Interviewer: The target is the head completion nuclease of Synechococcus phage S-BM3: MVWCDKNVGVLEWGSEEIVIPYISPVDSRRHRYFPDFYIKVKNKLGKIDKYIIEIKPKYQVKGPKPGKRKTKTYINEVKTYAVNQAKWKAAEEYCLDRRWKFKILTETELGV

The starting design is a 75-residue minibinder: QRRRFDDDDDDDDDPRERRRRRLLKMMFARLLAGYIESVDGDGNDPELLAQYRRALRFALRELRRNGAFDFLFAA

Predicted structure:
């Protein structure tokens, strides 16, 4: 881990500190989204990169299968997926406006 | 240095545990930064990426013991 610090300089980081407004598709009202991390780094070339990072299980990123029976569990999964999609679209736009990068990481990327 | 008169939480190791959790989050953030920059940058060093993934997994296990990101670990 020591060599990570030598190759990439973390200038600033936060956990659940960035606030991104979005409209929930469930109630059509304005809500606030707090991503898992914000990270500002200086890369090997001296360029500054700024990231907003969300960590989520893969099944929430993929969403529920369509056409299944409409149990309470399935309906809740659909609502969760719709809310997450709204959050992440707002986060993508938030980042594009600022030339920041939005990353969603799952157990696949994290090697869990 | 007073610990016992507060009736609830003063006699614990909360400050040490809070500091430990903050350090773990900082380590995790640094590993995330290195991993993402490696993927976005060169992208062609699989040994480096594997090292980051192993380190991220270790940090996540430690964070899990503190209640973070439990949903990433299958039963």
């Amino acid at each position: 881990m020591v060599w990570c610090d030598k190759n990439v300089g973390v200038l600033e980081w936060g956990s659940e500190e960035i606030v991104i407004p979005y409209i929930s598709p469930v109630d059509s009202r304005r809500h606030r989204y707090f991503p898992d991390f914000y990270i500002k780094v200086k890369n090997k070339l001296g360029k500054i990169d700024k990231y907003i990072i969300e960590i989520k299980p893969k099944y929430q990123v993929k969403g529920p299968k369509p056409g299944k029976r409409k149990t309470k569990t399935y309906i809740n999964e659909v609502k969760t997926y719709a809310v997450n999609q709204a959050k992440w679209k707002a986060a993508e736009e938030y980042c594009l406006d600022r030339r920041w990068k939005f990353k969603i990481l799952t157990e696949t990327e994290l090697g869990v | 240095q007073r610990r016992r008169f507060d009736d609830d939480d003063d006699d614990d190791d909360d400050p040490r545990e809070r500091r430990r959790r903050r350090l773990l989050k900082m380590m995790f953030a640094r590993l995330l930064a290195g991993y993402i920059e490696s993927v976005d940058g060169d992208g062609n060093d699989p040994e480096l990426l594997a090292q980051y993934r192993r380190a991220l997994r270790f940090a996540l296990r430690e964070l899990r013991r503190n209640g973070a990101f439990d949903f990433l670990f299958a039963a």

How does it sit?

Designer: Its first helix lays F28, A29, L32 and I36 across the target's strands, around W13, F37, I39, I53 and I55. Its second helix meets target T108 to G111, and its tail loop reaches target I55. Every structure and effect on binding here is computed, not measured.

Interviewer: Binder S38, in the first helix, has no steady target contact. Is S38F worth pursuing?

Designer: Yes, it is predicted to bind better and becomes the working design. The phenylalanine finds no lasting partner either, so the contacts don't explain the gain.

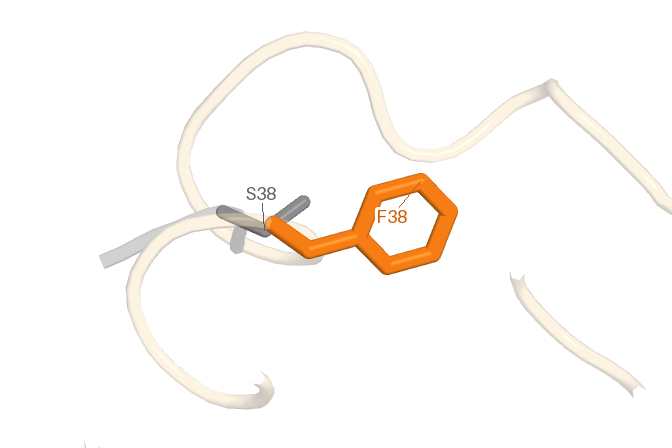
S38F, with the old side chain gray and the new orange; target residues, blue in other close-ups, are too distant to draw. Here and below, any dashes link polar atoms that lie close in one sampled model; the discussion ignores those that don't recur across predictions.

Interviewer: Binder A29 rests on target W13, F37 and I39, while loop residues F5 and N44 make no steady contact. Do F5R, A29V and N44D weaken or strengthen the grip?

Designer: They strengthen the predicted grip, and all are kept. V29 has the same partners, the loop positions stay unengaged, and binder L32 trades target F37 for L105. Valine may fill the hydrophobic patch better, though its effect isn't isolated.

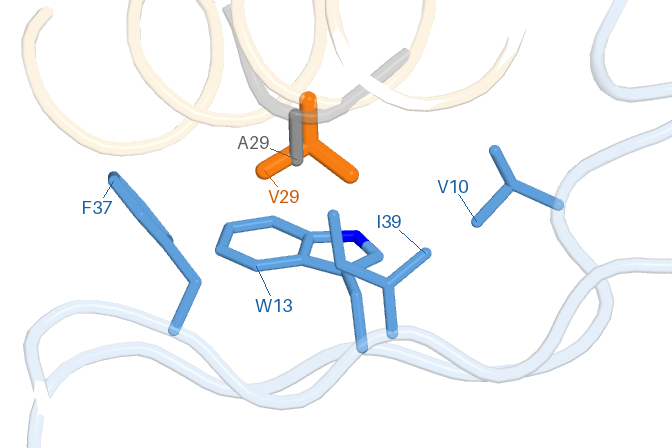
A29V beside target V10, W13, F37 and I39.

Interviewer: Binder E37 hydrogen-bonds to target Y51 near D49, R57 bonds to target G111's backbone, and F73 touches target E107 and V112. What would you anticipate from E37K, R57Y and F73V?

Designer: A large predicted decline. The binder shifts: K37 reaches the backbone of target N7 and K42, Y57 leans on target V112, and V73 disengages. Losing those original anchors probably outweighs any relief of repulsion from target D49.

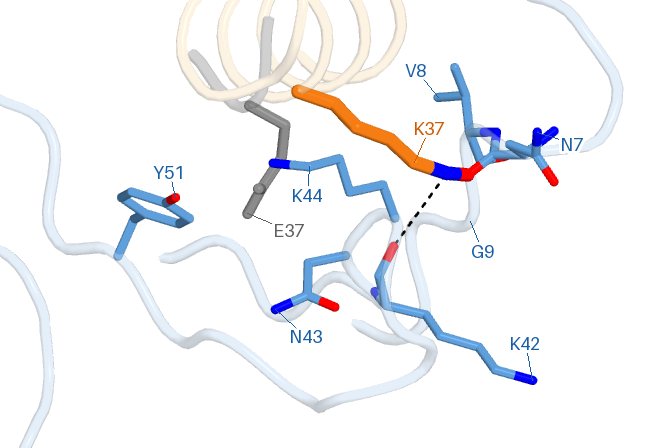
E37K near target N7, K42, N43 and Y51.

Interviewer: Binder M26 lies against target W13. Is binding better after M26R, or not?

Designer: Not better; the prediction is about the same, so M26 stays. Arginine also lies against that ring, its long stem plausibly standing in for methionine.

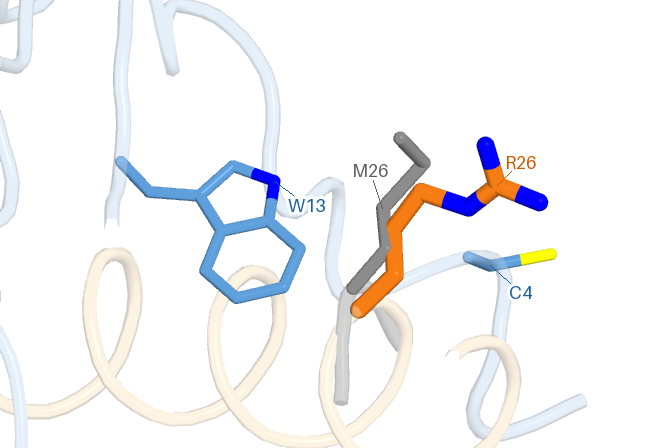
M26R beside target C4 and W13.

Interviewer: Binder F28 sits on target F37 and I55, A33 grazes target V10, I39 and V41, and Y35 bonds to target E109's backbone. Is a design with F28W, A33F and Y35R worth pursuing?

Designer: No, predicted binding is far worse. No reliable placement emerges, so there are no new contacts to read. Larger rings may crowd the helix off the strands, but no single change can be blamed.

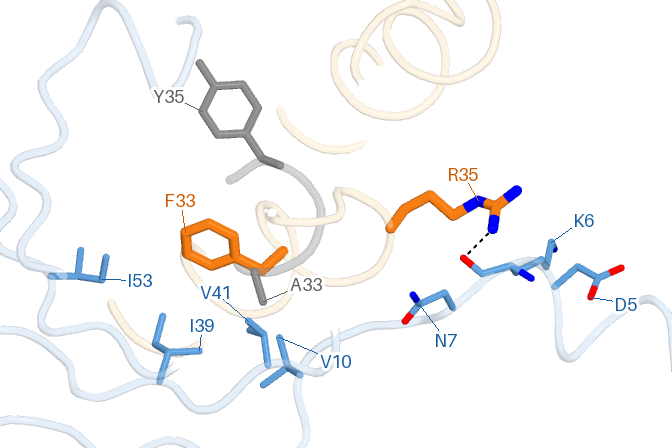
A33F and Y35R with target residues including V10, I39, V41 and I53.

Interviewer: Binder R4, in the opening loop, touches target E16 and F34. Does R4Q weaken or strengthen the grip?

Designer: Neither, the modelled grip is essentially unchanged, and R4 stays. Glutamine gives up those contacts, suggesting they contribute little.

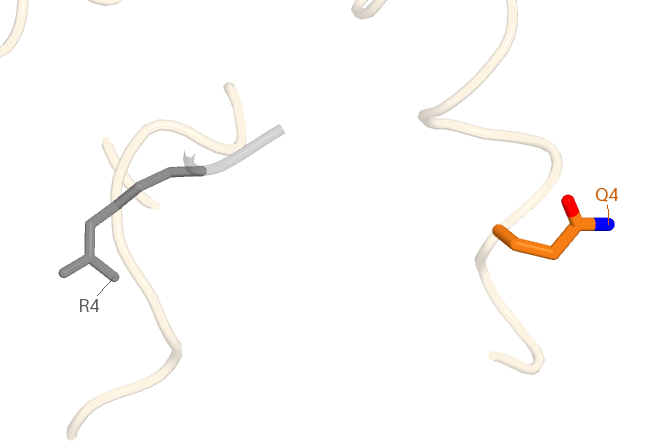
R4Q, with the old binder overlaid on the new pose and no target residue close enough to draw.

Interviewer: Binder M26 touches target W13, I36 meets target Y51 and I53, and L60, in the second helix, meets target L110. What would you expect from M26R, I36L and L60F?

Designer: A predicted improvement, and all join the working design. Each keeps its partners, while binder F28 gains target L110. Since M26R alone is neutral, a snugger hydrophobic fit from L36, F60 or both seems likelier.

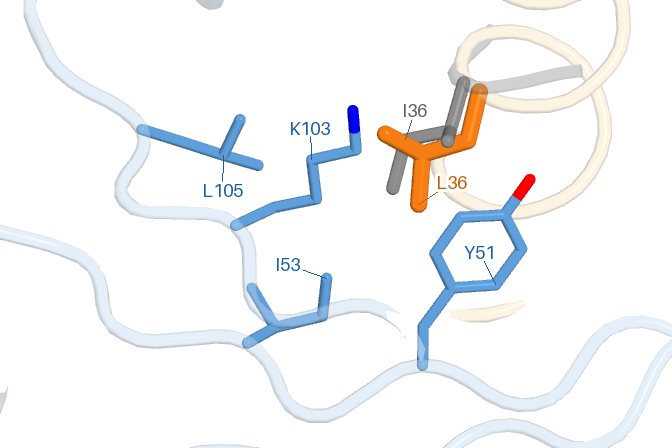
I36L among target Y51, I53, K103 and L105.

Interviewer: Binder F28 now nestles against target F37, I55 and L110. Is binding better after F28Y?

Designer: No, it is predicted to be far worse. Of those partners, tyrosine retains only F37. Its hydroxyl probably fits poorly in this greasy site, where it would shed water without a compensating hydrogen bond.

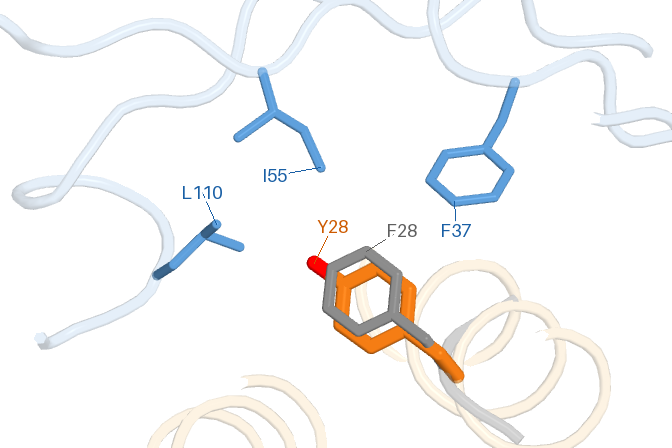
F28Y with target F37, I55 and L110.

Interviewer: Binder D6 has no steady partner, R57 bonds to the backbone of target L110 and G111, and F71 covers target I55, K56 and P57. Are D6R, R57H and F71Y worth pursuing?

Designer: Not for binding, which is predicted to stay level, so none is kept. R6 brushes target E16, H57 preserves the bond to target G111, and Y71 switches to hydrogen-bonding with target S15. Gains and losses may cancel.

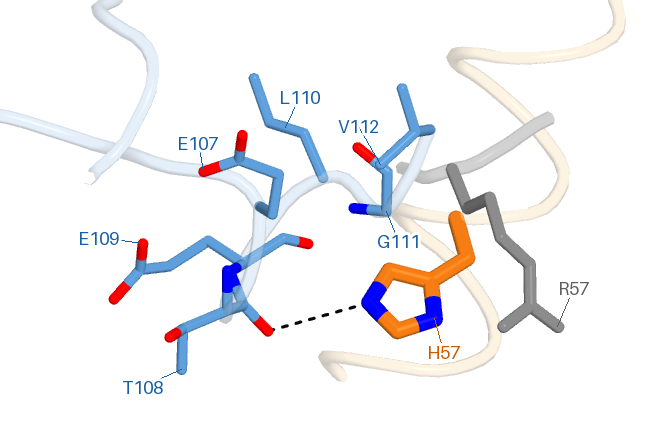
R57H beside target E107 through V112.

Interviewer: Binder F60 rests on target L110. Does F60M loosen or tighten the grip?

Designer: It loosens the predicted grip. Methionine touches target L110 and V112, but binder F28 loses target L110, and F69 loses target D36 and F37. The rigid ring may support neighbouring packing better than a flexible chain.

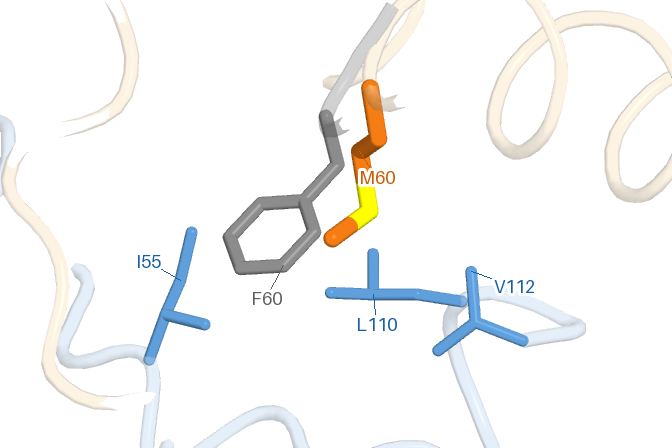
F60M near target I55, L110 and V112.

Interviewer: The binder's terminal A75 hydrogen-bonds through its backbone to target Y59. What would you anticipate from A75Q?

Designer: Essentially no change in predicted binding, so A75 remains. Glutamine holds no steady contact, suggesting that bond is dispensable.

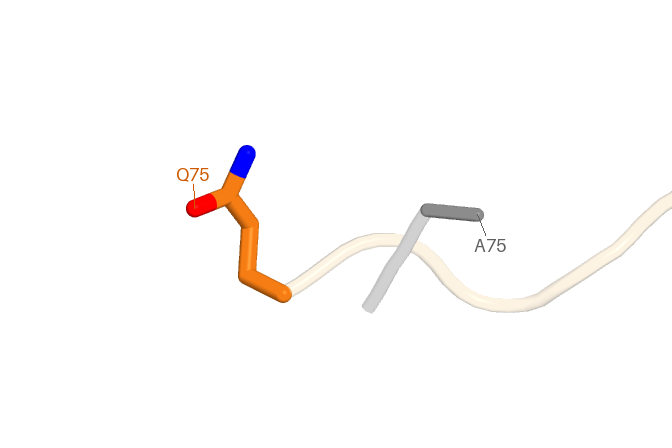
A75Q, with the old binder overlaid on the new pose and no target residue within drawing range.

Interviewer: Binder Q51, in the second helix, has no lasting target contact. Is binding better after Q51R, or not?

Designer: Not better; computed binding is about the same, and Q51 stays. Arginine reaches target W3, but that contact may be too peripheral to matter.

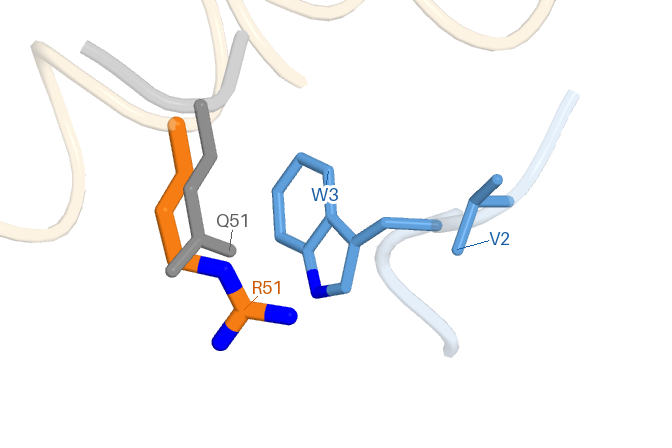
Q51R beside target V2 and W3.

Interviewer: Binder R2 is unengaged, R57 holds target L110 to V112, and A74's backbone bonds to target E107. Is combining R2I, R57M and A74E worthwhile?

Designer: Not for binding; the prediction barely moves, and none carries forward. I2 stays free, M57 rests on target L110, and E74 skims target E107. Binder R57's hydrogen bonds appear replaceable here.

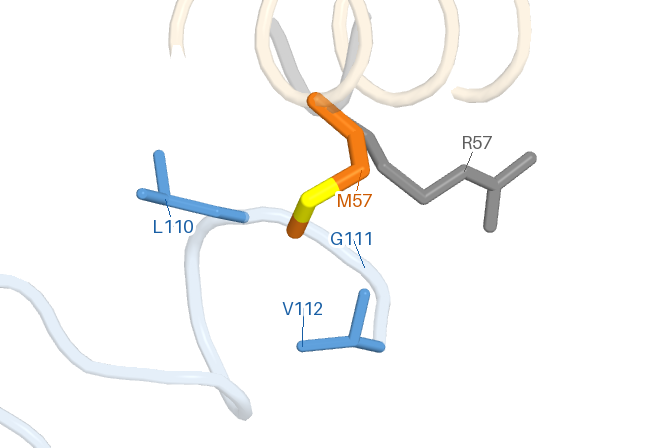
R57M against target L110, G111 and V112.

Interviewer: Binder D6 lacks a steady partner. Does D6R alone weaken or strengthen the grip?

Designer: Neither, by the prediction, so D6 remains. Arginine also finds no lasting contact, which probably explains why reversing the charge matters so little.

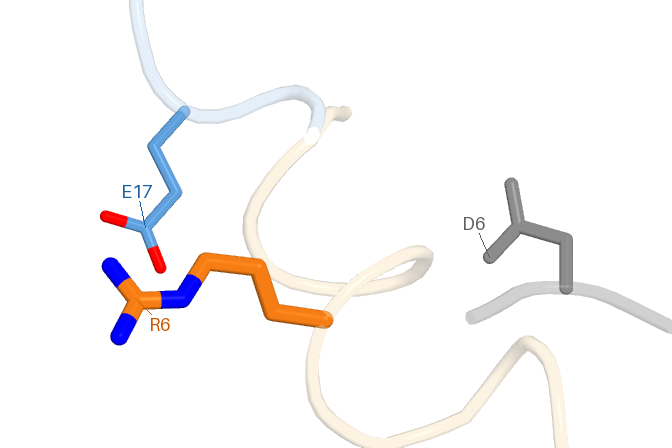
D6R near target E17, with the old binder overlaid on the new pose.

Interviewer: Binder G34, in the first helix, just grazes target V8. What would you expect from G34P?

Designer: An improvement in predicted binding, and it joins the working design. Proline settles against target V8, while binder R57 moves its hydrogen bonding from target G111 to the backbone of T108 and E109. Proline often disrupts helices, but here its added packing and stiffness may outweigh that cost.

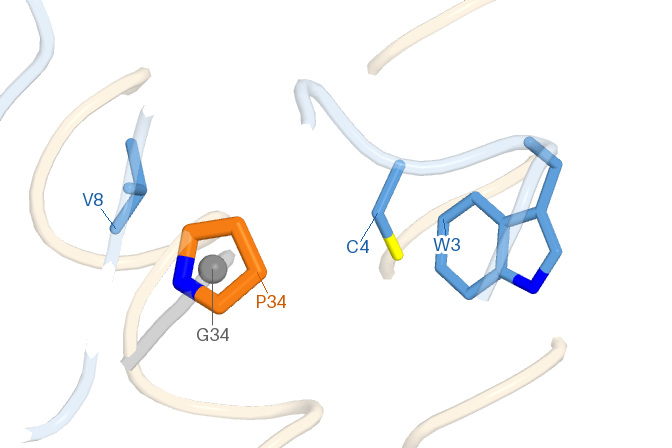
G34P beside target W3, C4 and V8.

Interviewer: Binder K25 touches target W13 and F37 and bonds to S15, R30 skims target V10, and A75 is now free. Is binding better after K25R, R30L and A75Q?

Designer: No, it is predicted to be worse. R25 keeps only target W13, L30 meets target W3 and V10, and Q75 brushes target Y59. Losing lysine's contacts is a plausible cause, though R30L could contribute.

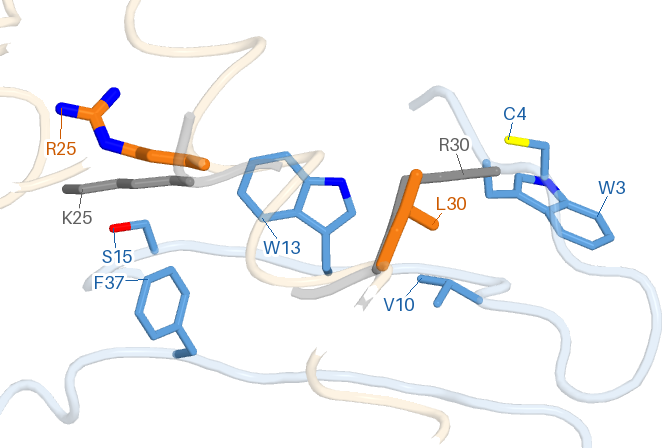
K25R and R30L near target W3, V10, W13, S15 and F37.

Interviewer: Binder E37 bonds to target Y51 amid V8, V41, N43 and D49, L48 is unengaged, and R57 holds target T108 to G111. Are E37R, L48F and R57V worth pursuing?

Designer: No, modelled binding is far worse, and the binder shifts. R37 keeps only target V41 and N43, F48 grazes target W3 and N7, and V57 merely touches target G111. Both designs with a positive residue at binder position 37 fare badly, suggesting glutamate matters, but both also replace R57.

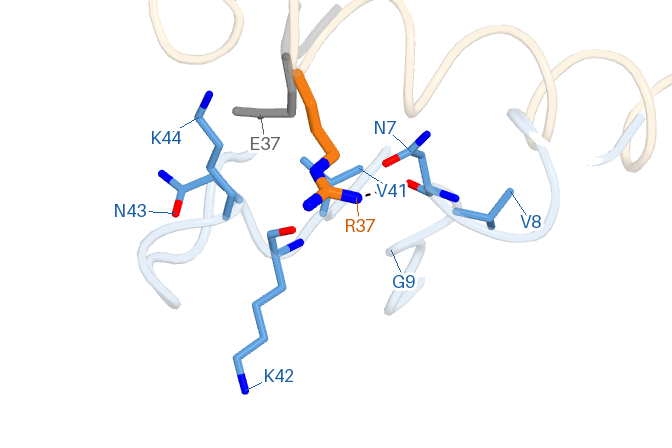
E37R near target V8, V41, K42 and N43.

Interviewer: Which design is best overall?

Designer: The working design with F5R, M26R, A29V, G34P, I36L, S38F, N44D and L60F. It has a confidently modelled interface and is predicted to bind far better than the start: QRRRRDDDDDDDDDPRERRRRRLLKRMFVRLLAPYLEFVDGDGDDPELLAQYRRALRFAFRELRRNGAFDFLFAA

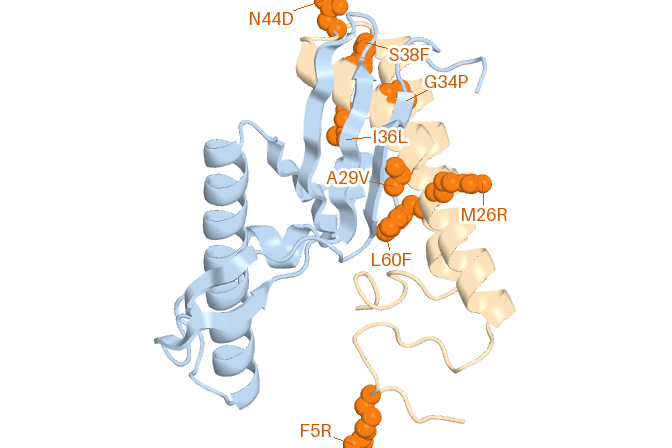
The final complex, with the target pale blue, the binder pale orange and side chains that differ from the start as orange spheres.

Interviewer: What does this target want from a binder?

Designer: The predictions favor a closely fitted hydrophobic face. The clearest preferences are phenylalanine at binder positions 28 and 60, against target I55 and L110, and proline at 34, against target V8. Aliphatic V29, L32 and L36 cover the target's strands, with the binder's F69, L72 and F73 gathered around target I55. Binder F38 is favored for no evident reason.

Around that face, the predictions favor keeping binder K25 for target S15 and E37 for target Y51, though that evidence comes from combined changes. Binder position 57 appears to accept arginine, histidine or methionine, and the chain ends seem to matter little. The predictions argue against a hydroxyl at binder position 28 and methionine at 60 and, less certainly, against larger rings at 28 and 33 or a positive charge at 37.